# Reshaping a Nanobody Interface on a Condensation Domain-Containing Protein

The target is a condensation domain-containing protein from *Mycolicibacterium mucogenicum*.

Target sequence: MADHRAEAATQSLIRRLDLSEEVYASFGSFVGYCVRTAGRIDVAAMTRALAQLRSCYPVLATRIVPLGNGRHAMTAERDDADPTYVTVTSGRGSPPVRGLTMRQQDQVCAVHIAEGEGETTVAFFTHHSVADGQHSLVLLTQLWSMYTDIVAGRPSPAVAPHPYPESAEALLLARGYLDADRAH

Starting nanobody, the first template (both chains are numbered sequentially as shown): QVQLVESGGGSVQPGGSLRLSCVVSGYTSNINRVGWFRQVPGKGLEWVSGIFRYGGFTYYADSVKGRFTISQDNAKNTVYLQMNSLKPEDTAMYYCAAEEMDLSRPGEYDYWGKGTQVTVSS

Modelled complex:
């Protein structure tokens, strides 16, 4: 019983969170940026742009799941879970961004589009364990670039496989011993 | 103010190679990506290739994929376009362009160089 669940979780396991990351996982903390733009957003293009961004940064396609001892792990996206990455609201006034609820075990990033009269609010969210505020700004600008290319009919970036990032603690331990050899 | 200067153009026979350079100067810390465009006289601009400054992701138009390679040296604020297996249809004025980071709008290429000529002929 427990062994099958543990084996399935281990099969999708990327790594356990380190202590600095556990603070954000304990509160389910997301970083959000809201921007206003003129006109409407092509929701299909934004959906494709966010999918492309997640392909460039595989960490954005992960989950933060509990391990049962107060700790968490980063796991790969599962085929049997299909979270909605782009959501849309419409109506008079500013739709409430504060009413948006995301679960870190379902997704670590999202875009919310709030359509208004002649203006649209775009909110980009990332889990604090996978992107800090400055990294989230870079990601948002790249998302805009990919969106523009899709609308213009330009090709998507070529994606080379990237390893998932190591925790800072694991990298220092492993690289310090493995990097005893000179320059790599 | 951001400035872009292309170099490395010239004449080459079909099958030959050239390496273009684009030096980006000024307030370069706000540059999100650099792209290459080309233009044959009397025709519109054709996007050729692009590279994101952060992450280094590259992309290419289908007409050049496998023959052209874009790269960057961020310490020198320079972007390169290695053009191999050149064909007469690659003859054009080549421009580099830079996209500024701007969170308030979809990305646009804000800054353009003056271009460098590439001629491929027997």

The structures here are computed, and every effect described is a structure prediction model's judgment of the interface, with no laboratory measurement behind it.

## From CDR3 to CDR2

The first candidate carries the mutation Arg105 to Lys in CDR3. It is predicted to bind about as well as the starting design, so the template is unchanged. Arg105 of the binder only grazes the target's Trp144, and Lys105 makes similarly light contact with Trp144 and Thr37. Both side chains are long and positively charged, so a small effect is unsurprising at a position that contributes so little contact.

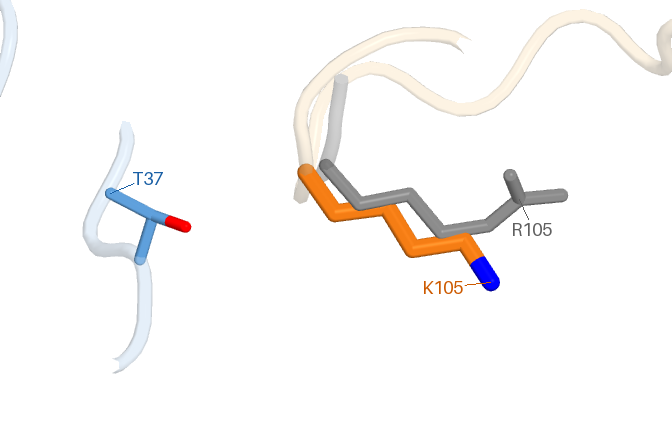
Arg105 to Lys in close-up, with the old side chain in gray, the new one in orange and the target's Thr37 in blue. Dashes in these pictures mark polar contacts in a single prediction; the description keeps to bonds found in a majority of the models.

The next candidate changes Phe52 to Arg in CDR2. Its predicted affinity is far lower, and the template stays as it was. In the template, Phe52 lies against the target's Gln142, Ser145 and Met146. With Arg52 the model no longer settles on a reliable placement of the binder, so no new contacts can be read. A likely reason is that a charged side chain is a poor replacement for an aromatic ring in a spot built on packing.

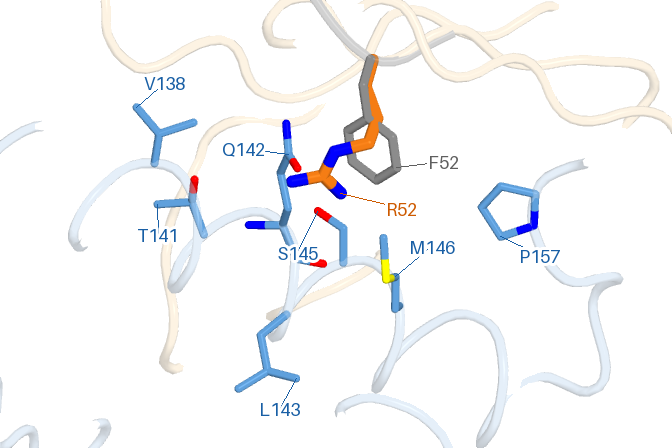
Phe52 to Arg, with the variant laid onto the earlier design's pose, near the target's Gln142, Ser145, Met146 and Pro157.

## CDR1 and its CDR2 neighbors

In CDR1, Arg33 is mutated to Leu. This is computed to be strongly unfavorable, and the candidate is set aside. Arg33 packs against the target's Ser145 and forms a salt bridge with its Asp149, although it also sits near the like-charged Arg154. The variant has no trustworthy bound arrangement. Leucine has no charge with which to answer Asp149, and losing that salt bridge probably outweighs any relief from Arg154.

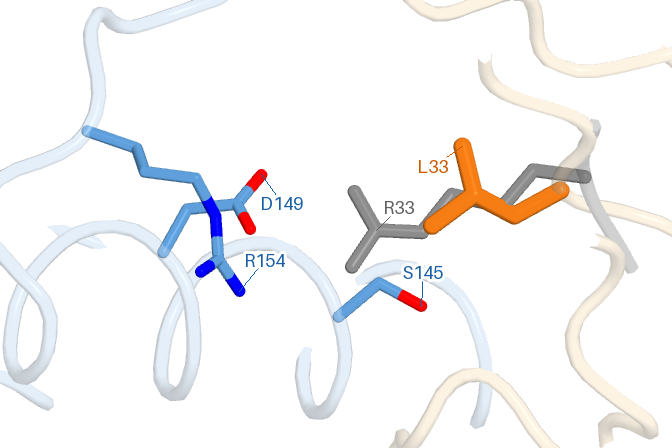
Arg33 to Leu, with the variant laid onto the earlier design's pose, beside the target's Ser145, Asp149 and Arg154.

A double candidate follows, combining Phe57 to Tyr in CDR2 with Arg105 to Ser in CDR3. It ranks far worse than the template, which is kept. Phe57 packs against the target's Cys56, Tyr57 and His162, whereas Arg105 touches Trp144 only lightly. The prediction for the pair gives no dependable pose. The added hydroxyl of tyrosine may suit the Phe57 site poorly, but the two mutations were not tested apart, so the loss cannot be assigned to either.

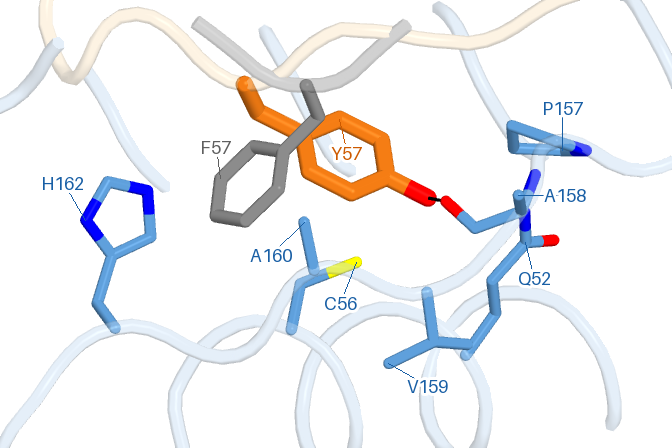
Phe57 to Tyr in close-up, with the target's Cys56, Pro157 and His162 among the residues drawn.

Next, Tyr54 in CDR2 becomes Leu. The modelled interaction gets weaker, and the template again stands. Tyr54 packs on the target's Tyr57 and Val138, while its backbone hydrogen-bonds to Gln142. Leu54 keeps the Val138 packing and the backbone bond but loses contact with Tyr57. The missing aromatic ring, with its larger surface, plausibly accounts for the drop.

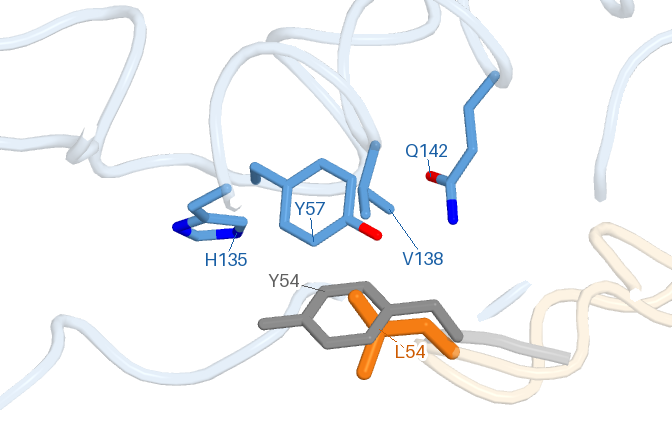
Tyr54 to Leu in close-up, with the target's Tyr57, Val138 and Gln142.

## CDR3 against the target's helix, and the CDR2 turn

At position 103 in CDR3, Leu is replaced by Val. Predicted affinity is higher, and this candidate becomes the new template. Leu103 packs on the target's Leu137, Leu140 and Thr141, and its backbone hydrogen-bonds to Trp144. Val103 keeps all of this except the Thr141 packing, so its own contacts do not explain the gain. Elsewhere, the binder's Tyr59 now forms a hydrogen bond with the target's Asp149, which may contribute.

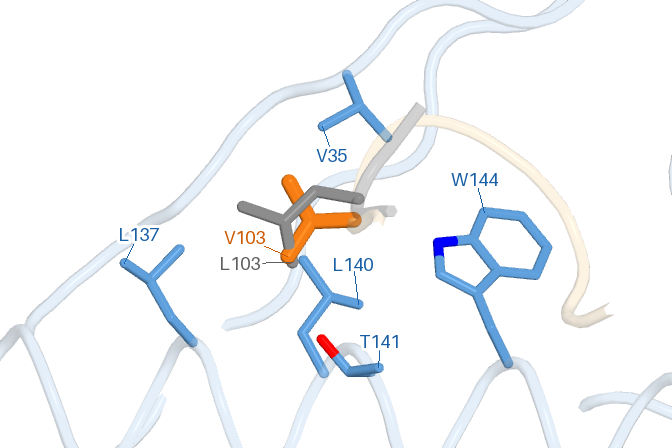
Leu103 to Val in close-up, with the target's Leu137, Leu140, Thr141 and Trp144.

With Val103 in place, Gly55 in CDR2 is mutated to Ile. The result is predicted to bind much worse, so the Val103 design remains the template. Gly55 has no side chain and merely brushes the target's Tyr57. Once isoleucine is introduced, the predicted complex loses any well-defined arrangement. The probable difficulty is bulk, since a branched side chain now needs room where there was none before.

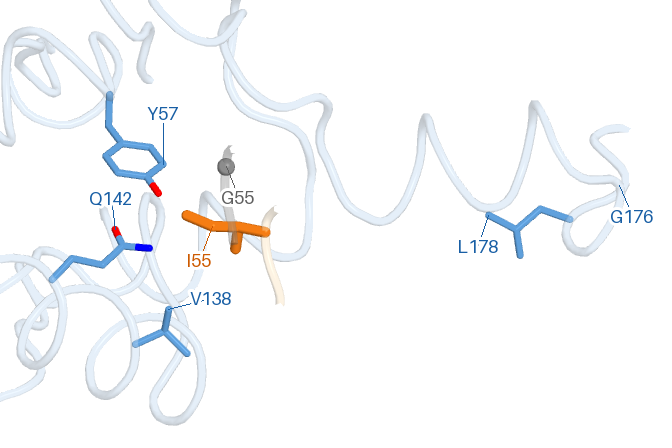
Gly55 to Ile in close-up, with the target's Tyr57, Val138 and Gln142 among the residues drawn.

The following candidate pairs Tyr54 to Ile in CDR2 with Val103 to Tyr in CDR3. It ranks better, and both mutations are carried forward in a new template. In the Val103 design, Tyr54 was already packing on the target's Val138 alone, and Ile54 preserves that contact along with the backbone hydrogen bond to Gln142. Tyr103 still packs on Leu137 and Leu140, keeps its backbone bond to Trp144 and adds packing on Val35. That extra aromatic surface may help, but the gain belongs to the pair, because neither mutation was tried alone in this template.

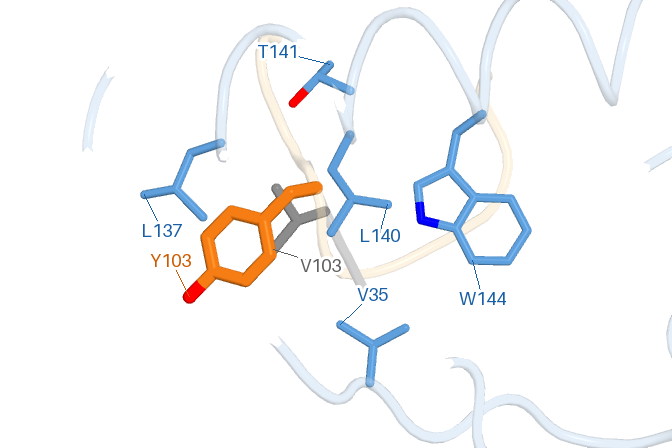
Val103 to Tyr in close-up, with the target's Val35, Leu137, Leu140 and Trp144.

## CDR3 and CDR1 around the target's Trp144 and Asp149

Asp102 in CDR3 is now changed to Glu. The candidate ranks level with the template, which does not change. Both side chains lie only at the fringe of the target's Thr141 and Trp144. The negative charge is retained and the extra length brings no firmer contact, which fits the flat result.

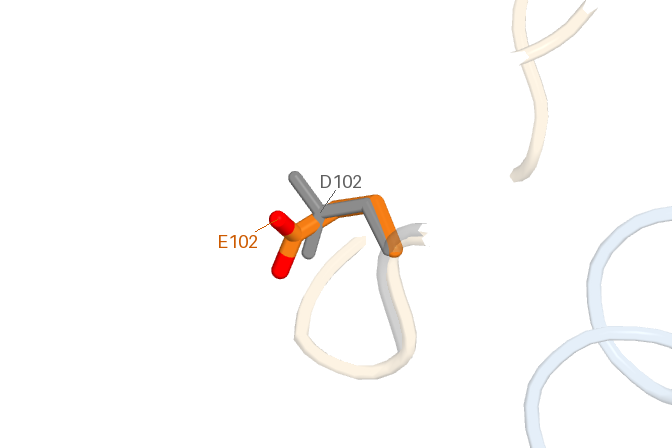
Asp102 to Glu in close-up, with no target residue close enough to be drawn.

Further along CDR3, Gly107 is mutated to Val. Predicted affinity is lower, and the mutation is not kept. Gly107 contributes a backbone hydrogen bond to the target's Thr148. Val107 retains it and even packs on Trp144 and Ser145, yet two contacts disappear elsewhere: the binder's Arg33 no longer packs on Ser145, and its Tyr59 loses the hydrogen bond to Asp149. The added side chain may be displacing its neighbors, costing more than its own packing returns.

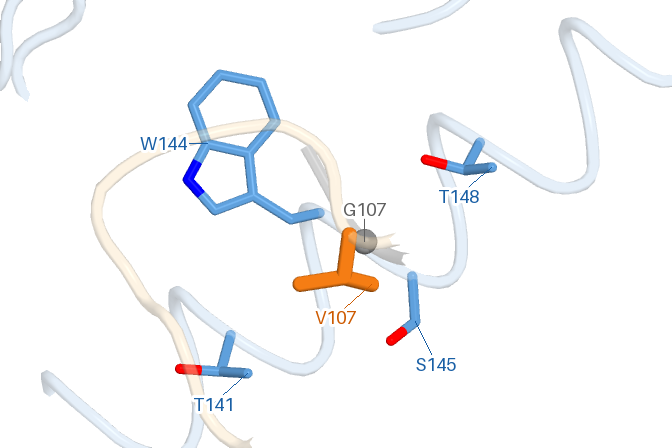
Gly107 to Val in close-up, with the target's Trp144, Ser145 and Thr148.

Another double candidate joins Arg105 to Gln with Gly107 to Phe. This pair is computed to be highly unfavorable, and the template holds. Arg105 makes only slight contact with the target's Trp144, while Gly107 supplies the backbone bond to Thr148. No binding pose emerges with any certainty. The bulk of phenylalanine at 107 is a reasonable suspect, but the pair does not isolate it from the change at 105.

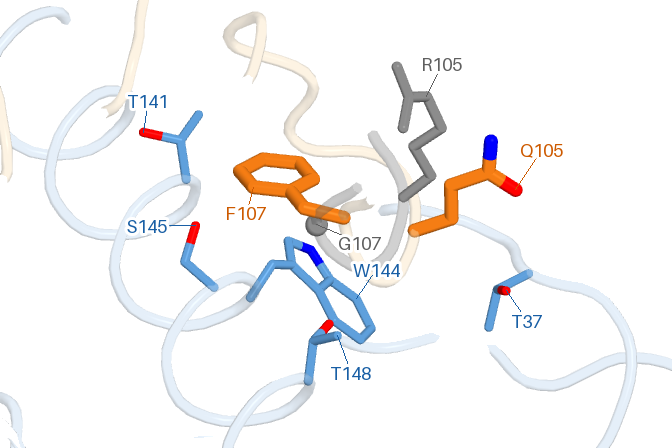
Arg105 to Gln and Gly107 to Phe in close-up, with the target's Trp144, Ser145 and Thr148.

Back in CDR1, Arg33 is mutated to Thr. The modelled interaction becomes far weaker, and Arg33 is retained. Threonine is polar, unlike the leucine tried earlier at this position, but it too lacks a charge to pair with the target's Asp149. Again the model cannot place the binder with confidence. The two results together suggest that polarity alone does not replace the positive charge.

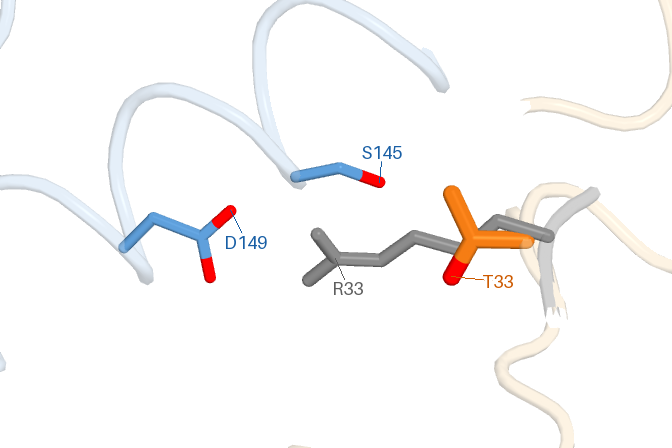
Arg33 to Thr, with the variant laid onto the earlier design's pose, beside the target's Ser145 and Asp149.

## Neighboring positions in CDR3 and CDR2

Two adjacent CDR3 residues change together in the next candidate: Asp102 to Tyr and Tyr103 to Met. It is predicted to bind far worse, and neither mutation is kept. Tyr102 finds no lasting contact with the target. Met103 packs on Trp144 but gives up the template's packing on Val35, Leu137 and Leu140 and its backbone bond to Trp144. The binder's Gly107 also loses its backbone bond to Thr148. Losing so many contacts fits the poor result, though this pair alone cannot show which mutation is responsible.

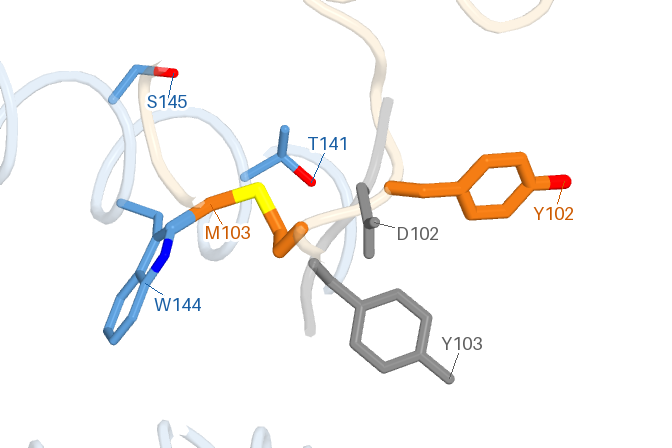
Asp102 to Tyr and Tyr103 to Met, with the old binder laid onto the new pose, near the target's Thr141, Trp144 and Ser145.

Asp102 to Tyr appears again, this time with Thr58 to Asp in CDR2. This candidate ranks about the same as the template, which stays in place. Asp58, like Thr58, lies lightly against the target's Pro157 and Ala158. Tyr102 now packs on Leu137, while Tyr103 loses its packing on Val35, Leu137 and Leu140; the binder's Phe52 gains contact with Pro157. These gains and losses may roughly cancel. Tyr102 is evidently tolerable in this setting, which shifts some suspicion for the previous failure onto Met103.

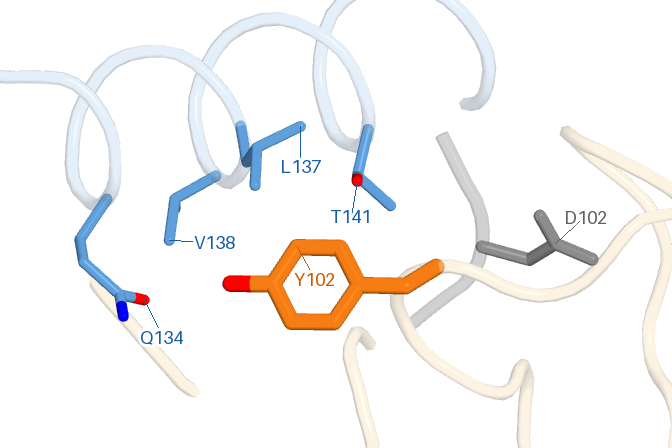
Asp102 to Tyr in close-up, with the target's Leu137, Val138 and Thr141 among the residues drawn.

The next candidate combines Phe52 to Tyr in CDR2 with Glu100 to Lys in CDR3. Predicted affinity is higher, and the pair enters the template. Tyr52 keeps the packing of Phe52 on the target's Gln142, Ser145 and Met146 and adds Pro157. Lys100 lightly touches Thr141, where Glu100 had no stable contact. The wider aromatic packing is a plausible source of the gain, but Lys100 may share in it.

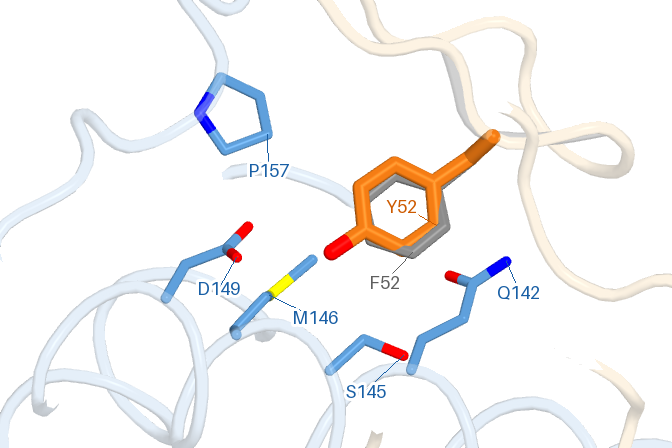
Phe52 to Tyr in close-up, with the target's Gln142, Ser145, Met146 and Pro157.

## The assembled interface

That last template is the best design overall. It differs from the starting nanobody by Phe52 to Tyr, Tyr54 to Ile, Glu100 to Lys and Leu103 to Tyr, and it is predicted to bind far better.

Final design: QVQLVESGGGSVQPGGSLRLSCVVSGYTSNINRVGWFRQVPGKGLEWVSGIYRIGGFTYYADSVKGRFTISQDNAKNTVYLQMNSLKPEDTAMYYCAAEKMDYSRPGEYDYWGKGTQVTVSS

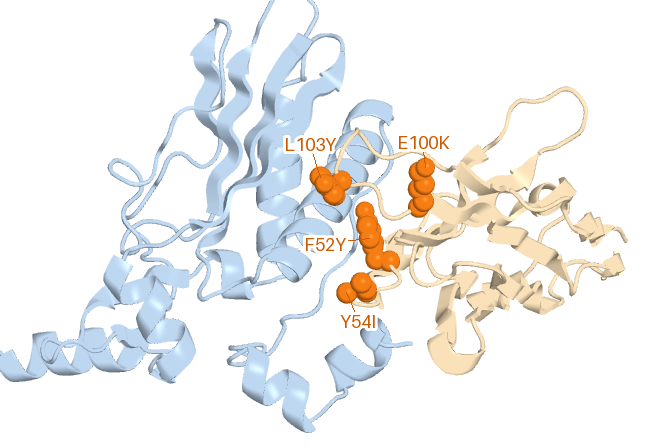
The whole final complex, with the target in pale blue, the binder in pale orange and the side chains that differ from the start as orange spheres.

## What this target wants from a binder

The predictions favor a positive charge at binder position 33, facing the target's Asp149; neither an oily nor a small polar substitute sufficed. Position 52 calls for an aromatic ring against Gln142, Ser145 and Met146. Phenylalanine serves and tyrosine may be better, while arginine is to be avoided.

At position 103, valine improved on leucine, and tyrosine came with a further gain alongside Ile54. Packing on Leu137 and Leu140 is the common thread, though it was lost in one candidate without a net penalty. Methionine is doubtful there. Position 54 depends on its surroundings: leucine was worse than tyrosine in the starting design, yet isoleucine was accepted together with Tyr103.

Glycine looks best left alone at 55, and probably at 107, where valine was worse and phenylalanine failed in a pair. Phe57 is a sensible residue to keep, although its only replacement was tested alongside another mutation. Positions 102 and 105 tolerate conservative changes and seem to offer little leverage. The broad lesson is to protect the charge pairing and the aromatic packing first, and to be wary of adding bulk where the binder has glycine.